Interviewer: The target is an ABM domain-containing protein from the Burkholderia cepacia complex, possibly shown as just one domain. The binder is an antibody Fv, a heavy and a light variable domain, which I'll call heavy and light.
Target sequence: MMYMPIIVVASITLQPGSRESAEAALRKAVARSRKEPGCDQYQLHEDTEQPDRLVMIERWRDEAALQDHLEGPVFRELSETLEGHITLDVMKLSLLA
Starting binder: VH: EVKLEESGGGLVQPGGSMKLSCVASGFFLVLFTMNWVRQSPEKGLEWVAEIQNQMDGYGTHYAESVKGRFTISRDDSKSSVYLQMNNLRPEDTGIYYCTREEHDLLAYWGQGTLVTVSA VL: DIVLTQSPASLAVSLGQRATISCRASESLLYDGTNYLNWFQQKPGQPPKLLIYSASNLVSGVPARFSGSGSGTDFSLNIHPMEEDDIAMYFCQQNYTDVKTFGGGTKLEIK

Backbone model:
């Protein structure tokens, strides 16, 4: 049976003045998250038209791997740093084509 | 650190309405499924309602005893969860806790807010 | 709804002795090798605290004197050796279905 990976698109809207600190924390989280079990992709992007918006695109082996990440120390540290400095909007996707 | 603070409880007459709030901090609410659980001396602990996170589609589920009368909702931009309670009955009296799930477990709890339904 | 019946309702145990609390479910809580039965501790004036999940797994930071056992419909929480810090109410809880339910609780005291 082929496993269906979990694709997450997280839209990160920066509060005014937060870009430098938020980007630094996010880059650190990228390096750390890529080492976590079941993390197949973890990539930070910037929106080419909205300078206050960043996008994280993630691929996880399964739902358990994603849940372990969300409760893990890397994401907990990132969340503590970003709280109050960003707003977060997330989608879970499945592949159609 | 995860912190949940409930508010909005108080005294209300049978048939009345009340709205509870839960403000979350230390995590991004949008990522987590949230619940209300109530406790009374007579009935003990009783799960009331669930609202799923954004990625799971914001689905809601209710205990049979409150279905049709209570509505759980959330505003992730305000890091808040709500419980609208209508047509309240004396048996709805209790301490109402907001809880956050961890791997489908009720792992984080607020201190609760007291709701008293009495003539 | 799945009914959880705890026994006893109240239990007094001497310091250093073993406390055993039972929880019986009206339906099996076993699915694909996992028992969806959890245990909570509640001290006066505090919210419940998760102790054990999936029948036998201790939450990080919970003392090793706590243990859980059982499968299907019959489960136990065991505390050995009993300490003063363990005076509390204890509840079992199932998350087998979308409708979560709790046992009636067991008051644990020092004899």
């Amino acid at each position: 049976m082929m496993y269906m990976p979990i694709i997450v698109v997280a839209s990160i809207t920066l509060q005014p003045g937060s870009r430098e600190s938020a980007e630094a924390a996010l880059r650190k989280a990228v390096a750390r998250s890529r080492k976590e079990p079941g993390c197949d992709q973890y990539q930070l992007h910037e929106d080419t038209e909205q300078p206050d918006r960043l996008v994280m695109i993630e691929r996880w082996r399964d739902e358990a791997a994603l849940q372990d990440h969300l409760e893990g120390p890397v994401f907990r540290e990132l969340s503590e740093t970003l709280e109050g400095h960003i707003t977060l909007d997330v989608m879970k996707l499945s592949l159609l084509a | 650190e995860v912190k949940l603070e409930e508010s909005g409880g108080g005294l209300v007459q049978p048939g009345g309405s009340m709205k509870l709030s839960c403000v979350a901090s230390g995590f991004f609410l949008v990522l987590f499924t949230m619940n209300w659980v109530r406790q009374s001396p007579e009935k003990g602990l009783e799960w009331v309602a669930e609202i799923q996170n954004q990625m799971d589609g914001y689905g809601t589920h209710y205990a049979e005893s409150v279905k049709g009368r209570f509505t759980i909702s959330r505003d992730d931009s305000k890091s808040s969860v709500y419980l609208q309670m209508n047509n309240l009955r004396p048996e709805d009296t209790g301490i109402y806790y907001c809880t956050r799930e961890e791997h489908d477990l009720l792992a984080y709890w607020g201190q609760g807010t007291l709701v008293t339904v009495s003539a | 709804d799945i009914v959880l019946t705890q026994s006893p309702a109240s239990l007094a145990v001497s310091l250093g002795q073993r406390a055993t609390i039972s929880c019986r479910a009206s339906e099996s809580l076993l699915y694909d090798g996992t028992n969806y039965l959890n245990w909570f501790q509640q001290k006066p004036g505090q919210p419940p605290k998760l102790l054990i999940y999936s029948a036998s797994n201790l939450v990080s930071g919970v003392p090793a004197r706590f243990s859980g056992s059982g499968s299907g419909t019959d489960f136990s929480l065991n505390i050995h050796p009993m300490e003063e810090d363990d005076i509390a109410m204890y509840f079992c809880q199932q998350n087998y279905t979308d409708v979560k339910t709790f046992g009636g609780g067991t008051k644990l005291e020092i004899k």
Where does the binder sit?

Designer: On a nonpolar patch with charged neighbours. Target strand residues V8, L88, V90 and K92 lie beside helix residues L66, D68, L70, E71, F75 and S79, with E83 in a loop. In the starting model, heavy F28, V30, L31 and F32 cover nonpolar surface, heavy Q54 hydrogen-bonds to D89, heavy D56 pairs with K92, and heavy R100 pairs with E71. Residues are numbered sequentially along each chain. Nothing here was measured in a laboratory: structures and binding effects alike are computational predictions.

Interviewer: The first candidate has one change, heavy E to K at position 102. How would you characterise its impact on the bound state?

Designer: The bound state is predicted to be stabilised, a plain gain, so this becomes the template. Heavy E102 lies against target E71, negative beside negative. K102 still lies against E71, but without the clash of charge, which probably explains the gain. Heavy H103 also picks up a hydrogen bond to the backbone of D68.

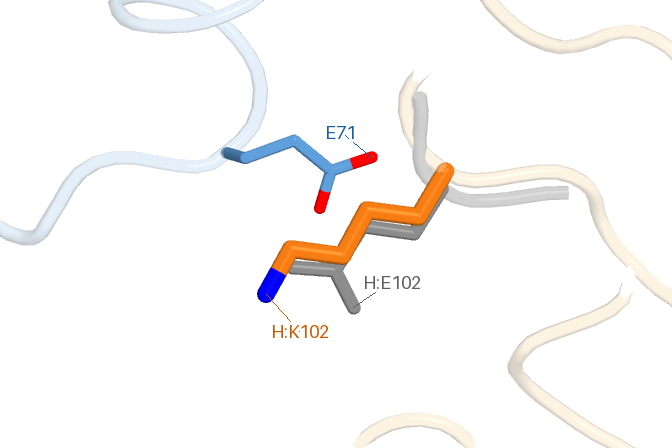
Heavy E to K at position 102, with the old side chain in gray, the new one in orange and target E71 in blue. The close-ups each come from a single predicted structure, whose polar contacts are dashed; the text counts only contacts that most of the models share.

Interviewer: Now two changes together: heavy F to W at position 32 and heavy Q to F at position 54. Should we expect the binder to improve?

Designer: No, expect a steep decline; the template stays. F32 rests on target L70, while Q54 hydrogen-bonds to D89 and to the backbone of V90. The model finds no reliable placement for the variant, so its new contacts can't be read. F54 cannot make Q54's side-chain hydrogen bonds, a likely part of the problem, but the pair isn't separated.

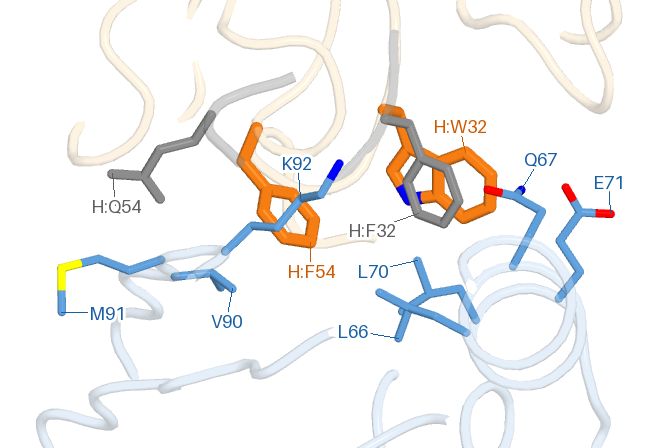
Heavy F to W at position 32 and Q to F at position 54, near target L70, E71, V90 and K92.

Interviewer: What does heavy F to L at position 28 do to the strength of the complex?

Designer: Nothing notable, by prediction, and the template is kept. F28 touches target S79, L82, E83, I86 and L88; the smaller L28 keeps only S79 and E83. The H103 bond to the D68 backbone goes too. Perhaps a nonpolar side chain is enough here, even with fewer contacts.

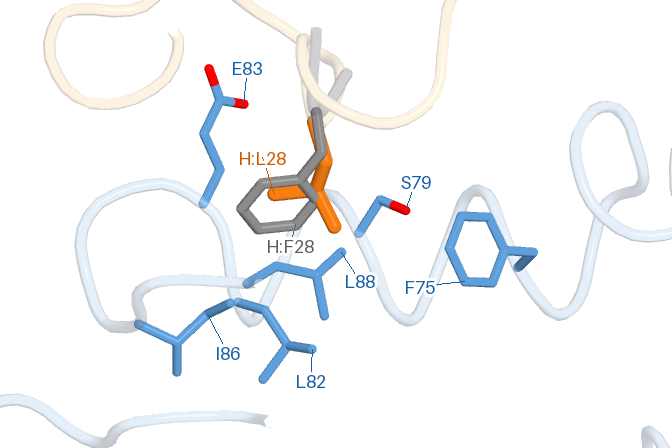
Heavy F to L at position 28, near target S79, L82, E83, I86 and L88.

Interviewer: Four changes at once in the first heavy loop: G to E at position 26, F to L at 28, L to H at 31 and F to E at 32. Is binding preserved, improved or reduced?

Designer: Reduced, and by a large predicted margin, so the template holds. G26 gives a backbone hydrogen bond to target E83, L31 covers F75, L88 and V90, and F32 covers L70. No trustworthy pose emerges for the variant. Putting polar or charged groups against a nonpolar patch, with two new acids near acidic residues, plausibly hurts, though no single change can be blamed.

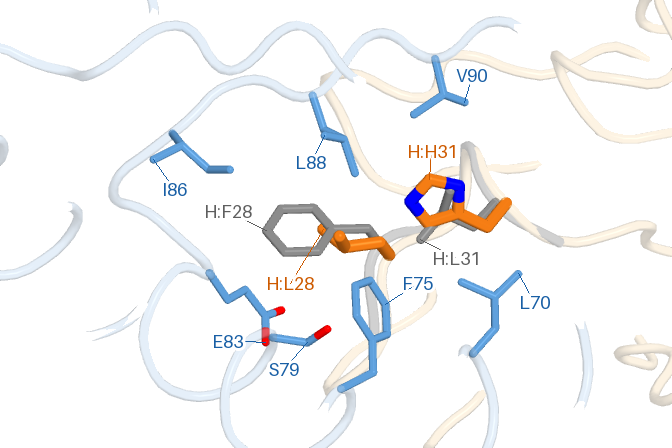
Heavy F to L at position 28 and L to H at position 31, laid onto the earlier design's pose, near target F75, S79, L88 and V90.

Interviewer: Moving to the second heavy loop, D to P at position 56. How would you characterise the bound state?

Designer: Strongly destabilised, according to the model; the template is unchanged. D56 forms a salt bridge with target K92, although it also sits near the like-charged E63. P56 has no lasting contact with the target. Losing the charge pair is the likely cause. Heavy M55 also loses M91, and H103 its bond to the D68 backbone.

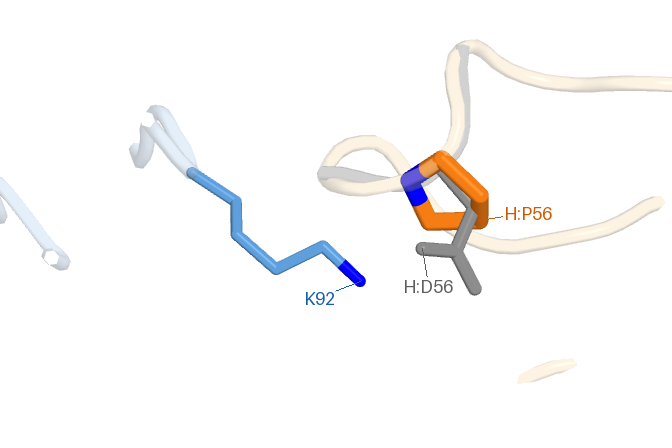
Heavy D to P at position 56, near target K92.

Interviewer: Q is closer to D in shape. If we introduced D to Q at position 56, should we expect improvement?

Designer: No, expect another large decline, with the template retained. Q56 is polar but uncharged, and it makes no stable contact with K92 or anything else on the target. As with P, the missing negative charge is the probable reason. The H103 bond to the D68 backbone is absent again.

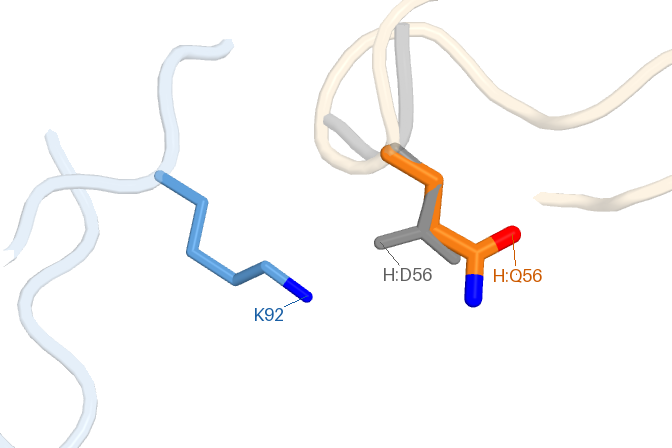
Heavy D to Q at position 56, near target K92.

Interviewer: What does a light chain change, Y to F at position 96, do to the strength of the complex?

Designer: Nothing notable is predicted, and the template stays. Neither Y96 nor F96 has a steady contact with the target, so removing one hydroxyl would be expected to matter little. The H103 bond to the D68 backbone disappears here as well, apparently at little cost.

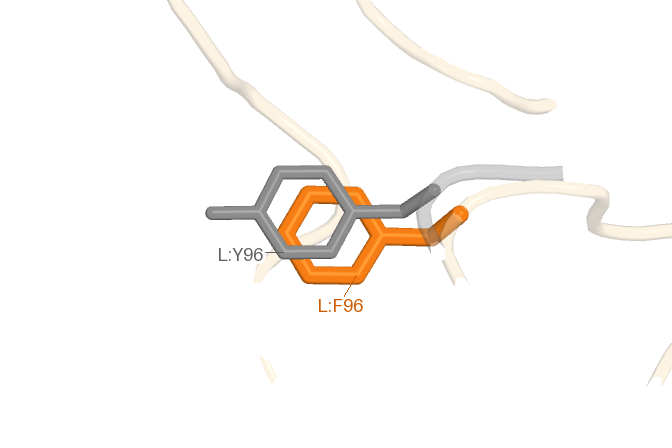
Light Y to F at position 96, with no target residue close enough to draw.

Interviewer: Next, a pair on the heavy chain: Q to K at position 52 and D to N at position 104. Is binding preserved, improved or reduced?

Designer: Improved, by a plain predicted margin, and both changes enter the template. The contacts don't explain it: neither position steadily touches the target before or after. Both changes make the binder more positive, which may suit a surface rich in acids, but that is only an inference, and the two aren't separated. Elsewhere, heavy E1 gains a backbone hydrogen bond to E80, D56 is no longer close to E63, M55 loses L66, and H103 loses the D68 backbone.

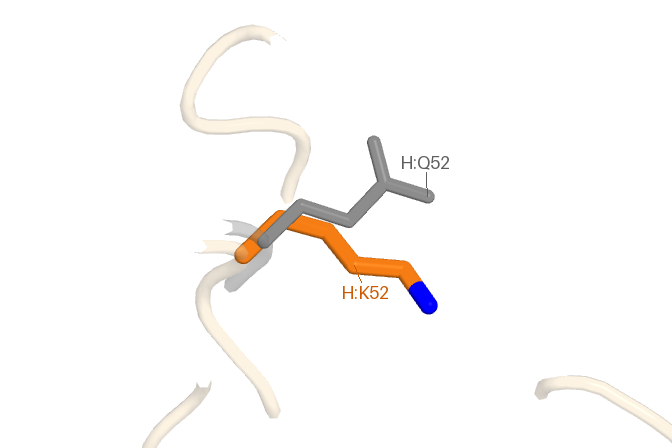
Heavy Q to K at position 52, with no target residue close enough to draw.

Interviewer: A heavy-chain group of four: G to I at position 26, F to W at 28, D to E at 56 and Y to M at 108. What is the impact on the bound state?

Designer: It is predicted to be severely destabilised, so the template stands. The group alters G26's backbone bond to E83, F28's broad nonpolar contact and D56's salt bridge with K92; Y108 only grazes E71. The model cannot place the variant with confidence. E56 keeps the negative charge, so charge alone doesn't account for the result, and the cause stays open.

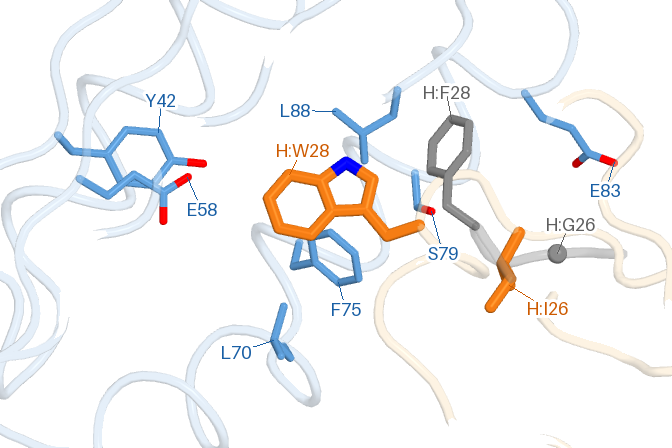
Heavy G to I at position 26 and F to W at position 28, near target F75, S79, E83 and L88.

Interviewer: Should we expect L to Y at heavy position 31 to improve the binder?

Designer: No, expect no meaningful change; the template is kept. L31 covers target F75, L88 and V90. Y31 keeps all three and adds L70. Both side chains can cover nonpolar surface, which may be why the prediction hardly moves.

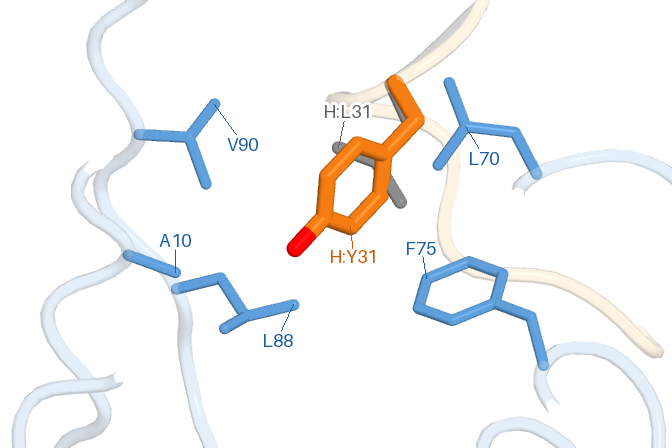
Heavy L to Y at position 31, near target L70, F75, L88 and V90.

Interviewer: That change returns in a group: heavy F to L at position 28, L to Y at 31 and H to R at 103, plus light Y to F at 96. What does it do to the strength of the complex?

Designer: It strengthens it, a plain predicted gain, and all four changes join the template. H103 touches Q67 and E71 and hydrogen-bonds to D68; R103 keeps E71 and forms a salt bridge with D68. Y31 again adds L70, L28 holds S79, E83 and L88, and heavy V30 gains V90. The E1 bond to E80 is lost. The other three changes were each about neutral alone, so R103's positive charge facing D68 is a reasonable suspect, but it has no solo test.

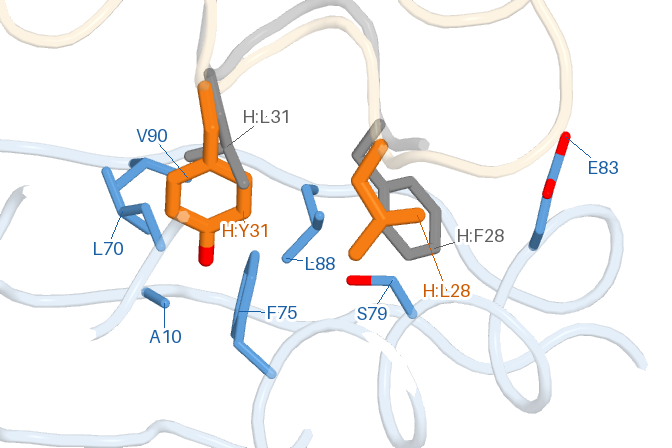
Heavy F to L at position 28 and L to Y at position 31, near target L70, F75, S79, E83, L88 and V90.

Interviewer: Back to heavy position 56, now D to H. Is binding preserved, improved or reduced?

Designer: Reduced, a plain predicted loss, and the template remains. H56 does hydrogen-bond to K92, but that replaces D56's salt bridge. H lacks the negative charge that attracts K92, which probably explains the drop.

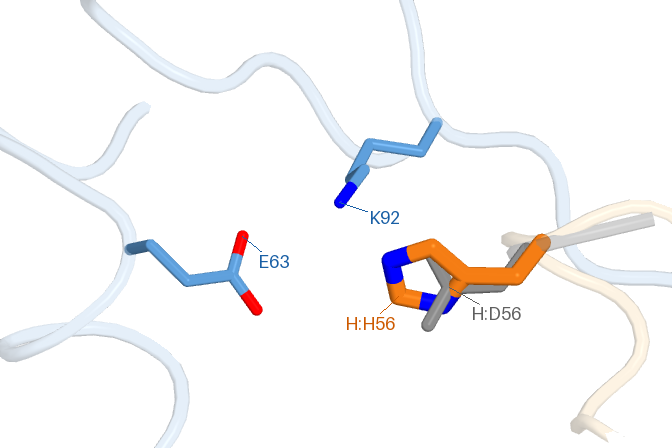
Heavy D to H at position 56, near target E63 and K92.

Interviewer: Four heavy changes: F to L at position 27, L to N at 28, R to K at 100 and Y to V at 108. How is the bound state affected?

Designer: It is heavily destabilised in the prediction; the template doesn't move. L28 covers S79, E83 and L88, and R100 has a salt bridge with E71, while F27 and Y108 make only slight contact. The variant's pose is too uncertain to interpret. Polar N28 is a poorer match for nonpolar surface, but the loss can't be assigned to it.

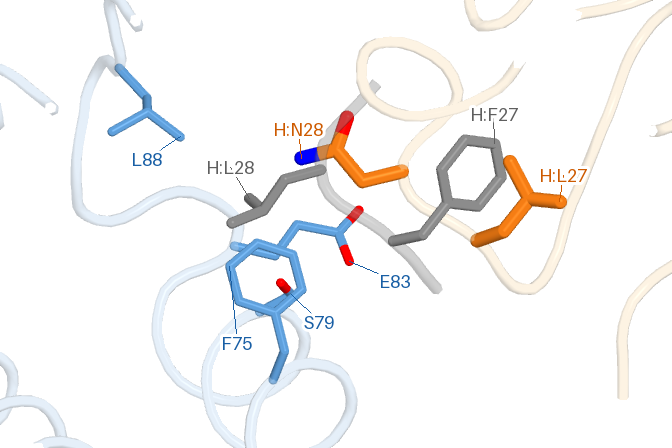
Heavy F to L at position 27 and L to N at position 28, near target F75, S79, E83 and L88.

Interviewer: If we introduced heavy Q to H at position 54, should we expect improvement?

Designer: No, expect a plain decline, with the template unchanged. H54 still lies against D89 and V90 and still bonds to the V90 backbone, but Q54's hydrogen bond to D89 is gone. That missing polar contact is the likely reason.

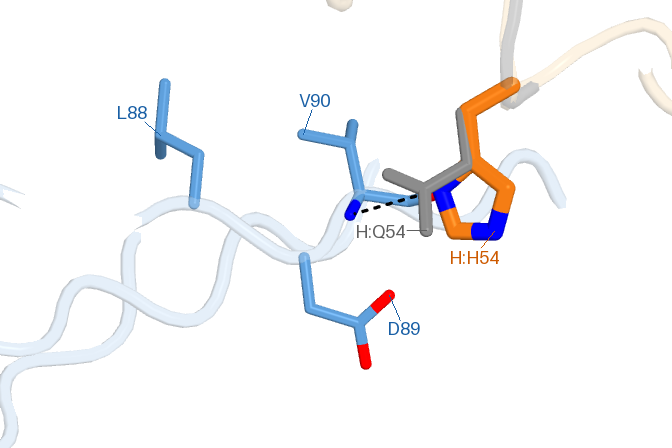
Heavy Q to H at position 54, near target L88, D89 and V90.

Interviewer: Another heavy group: F to L at position 27, Q to P at 54, R to K at 103 and Y to R at 108. What does it do to the strength of the complex?

Designer: It weakens it greatly, by prediction, so the template is retained. Q54 holds D89 and V90, and R103 pairs with D68. The modelled position is unreliable, so surviving contacts are unknown. P54 has no side-chain group for those hydrogen bonds, a plausible contributor within an unseparated group.

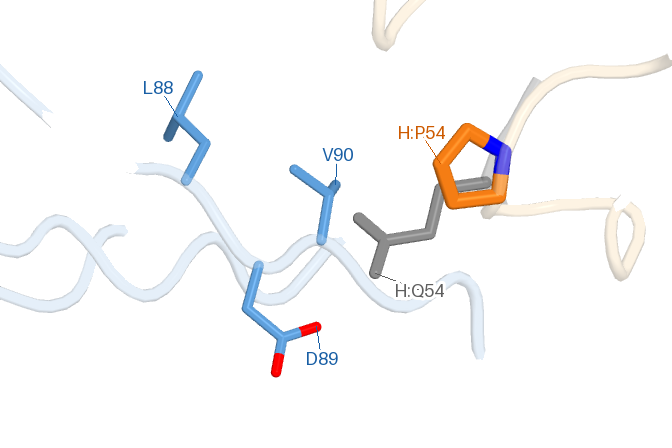
Heavy Q to P at position 54, laid onto the earlier design's pose, near target L88, D89 and V90.

Interviewer: And heavy F to R at position 32 with R to L at position 103: preserved, improved or reduced?

Designer: Reduced, a plain predicted loss; the template stays. R32 gains a salt bridge with E71 and a hydrogen bond to the L70 backbone, but F32's nonpolar contact with L70 goes. L103 still touches E71 but loses the salt bridge with D68. Y31 also loses L88, and M55 loses M91. The new charge pair apparently doesn't repay those losses, though the two changes aren't separated.

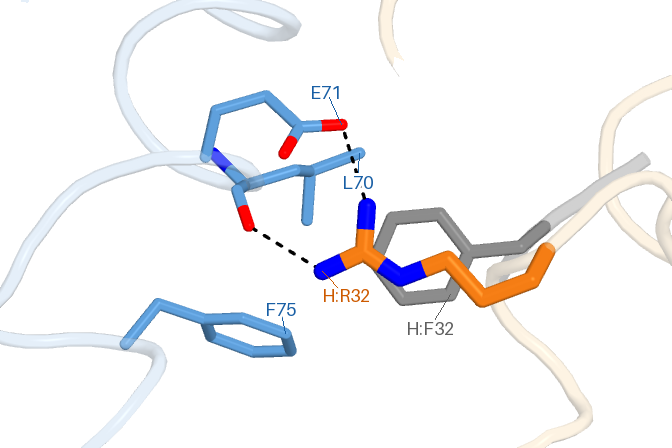
Heavy F to R at position 32, near target L70, E71 and F75.

Interviewer: Consider heavy F to V at position 27, L to A at 28, R to G at 100 and R to W at 103. What is the impact on the bound state?

Designer: Strongly destabilised, the model suggests, and the template is kept. The group removes both arginines, R100 paired with E71 and R103 paired with D68, and trims L28. No dependable pose results. Losing two positive charges beside acidic residues probably matters, but the shares are unknown.

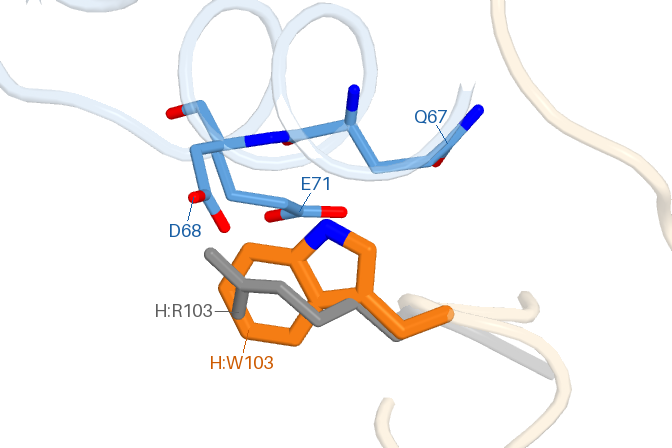
Heavy R to W at position 103, laid onto the earlier design's pose, near target Q67, D68 and E71.

Interviewer: Which design stands as the overall best?

Designer: The template formed by the four-change group with R103. It is predicted to be far better than the start, and its modelled interface is confident. It carries heavy F28L, L31Y, Q52K, E102K, H103R and D104N, plus light Y96F.
Final binder: VH: EVKLEESGGGLVQPGGSMKLSCVASGFLLVYFTMNWVRQSPEKGLEWVAEIKNQMDGYGTHYAESVKGRFTISRDDSKSSVYLQMNNLRPEDTGIYYCTREKRNLLAYWGQGTLVTVSA VL: DIVLTQSPASLAVSLGQRATISCRASESLLYDGTNYLNWFQQKPGQPPKLLIYSASNLVSGVPARFSGSGSGTDFSLNIHPMEEDDIAMYFCQQNFTDVKTFGGGTKLEIK

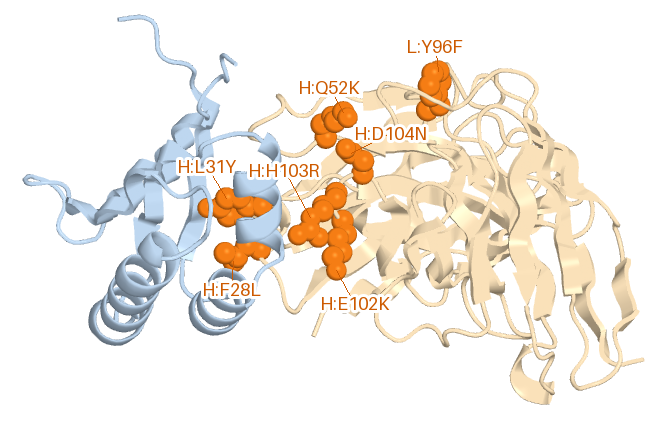
The whole final complex, with the target in pale blue, the binder in pale orange and the side chains that differ from the start as orange spheres.

Interviewer: What, then, does this target want from a binder?

Designer: The predictions favor a heavy chain that joins nonpolar cover to well-placed charge. At position 56, keep D opposite K92: P, Q and H each lose ground alone, while E was seen only in a failing group. At 54, keep Q for D89 and V90; H alone is worse.

Facing E71 and D68, the predictions favor positive charge. K beats E at 102 on its own. R at 100 and 103 looks valuable, but the evidence there comes from grouped changes.

In the first loop, nonpolar or aromatic cover suits L70, F75, L88 and V90. Position 28 accepts F or L, and 31 accepts L or Y, with little difference. F at 32 and G at 26 are best kept, more cautiously, since their replacements were only tried in groups. Light position 96 makes no steady contact, and Y or F serves equally.

What to avoid is acid beside E71, loss of the charge facing K92, and replacing several contact residues at once without testing them singly.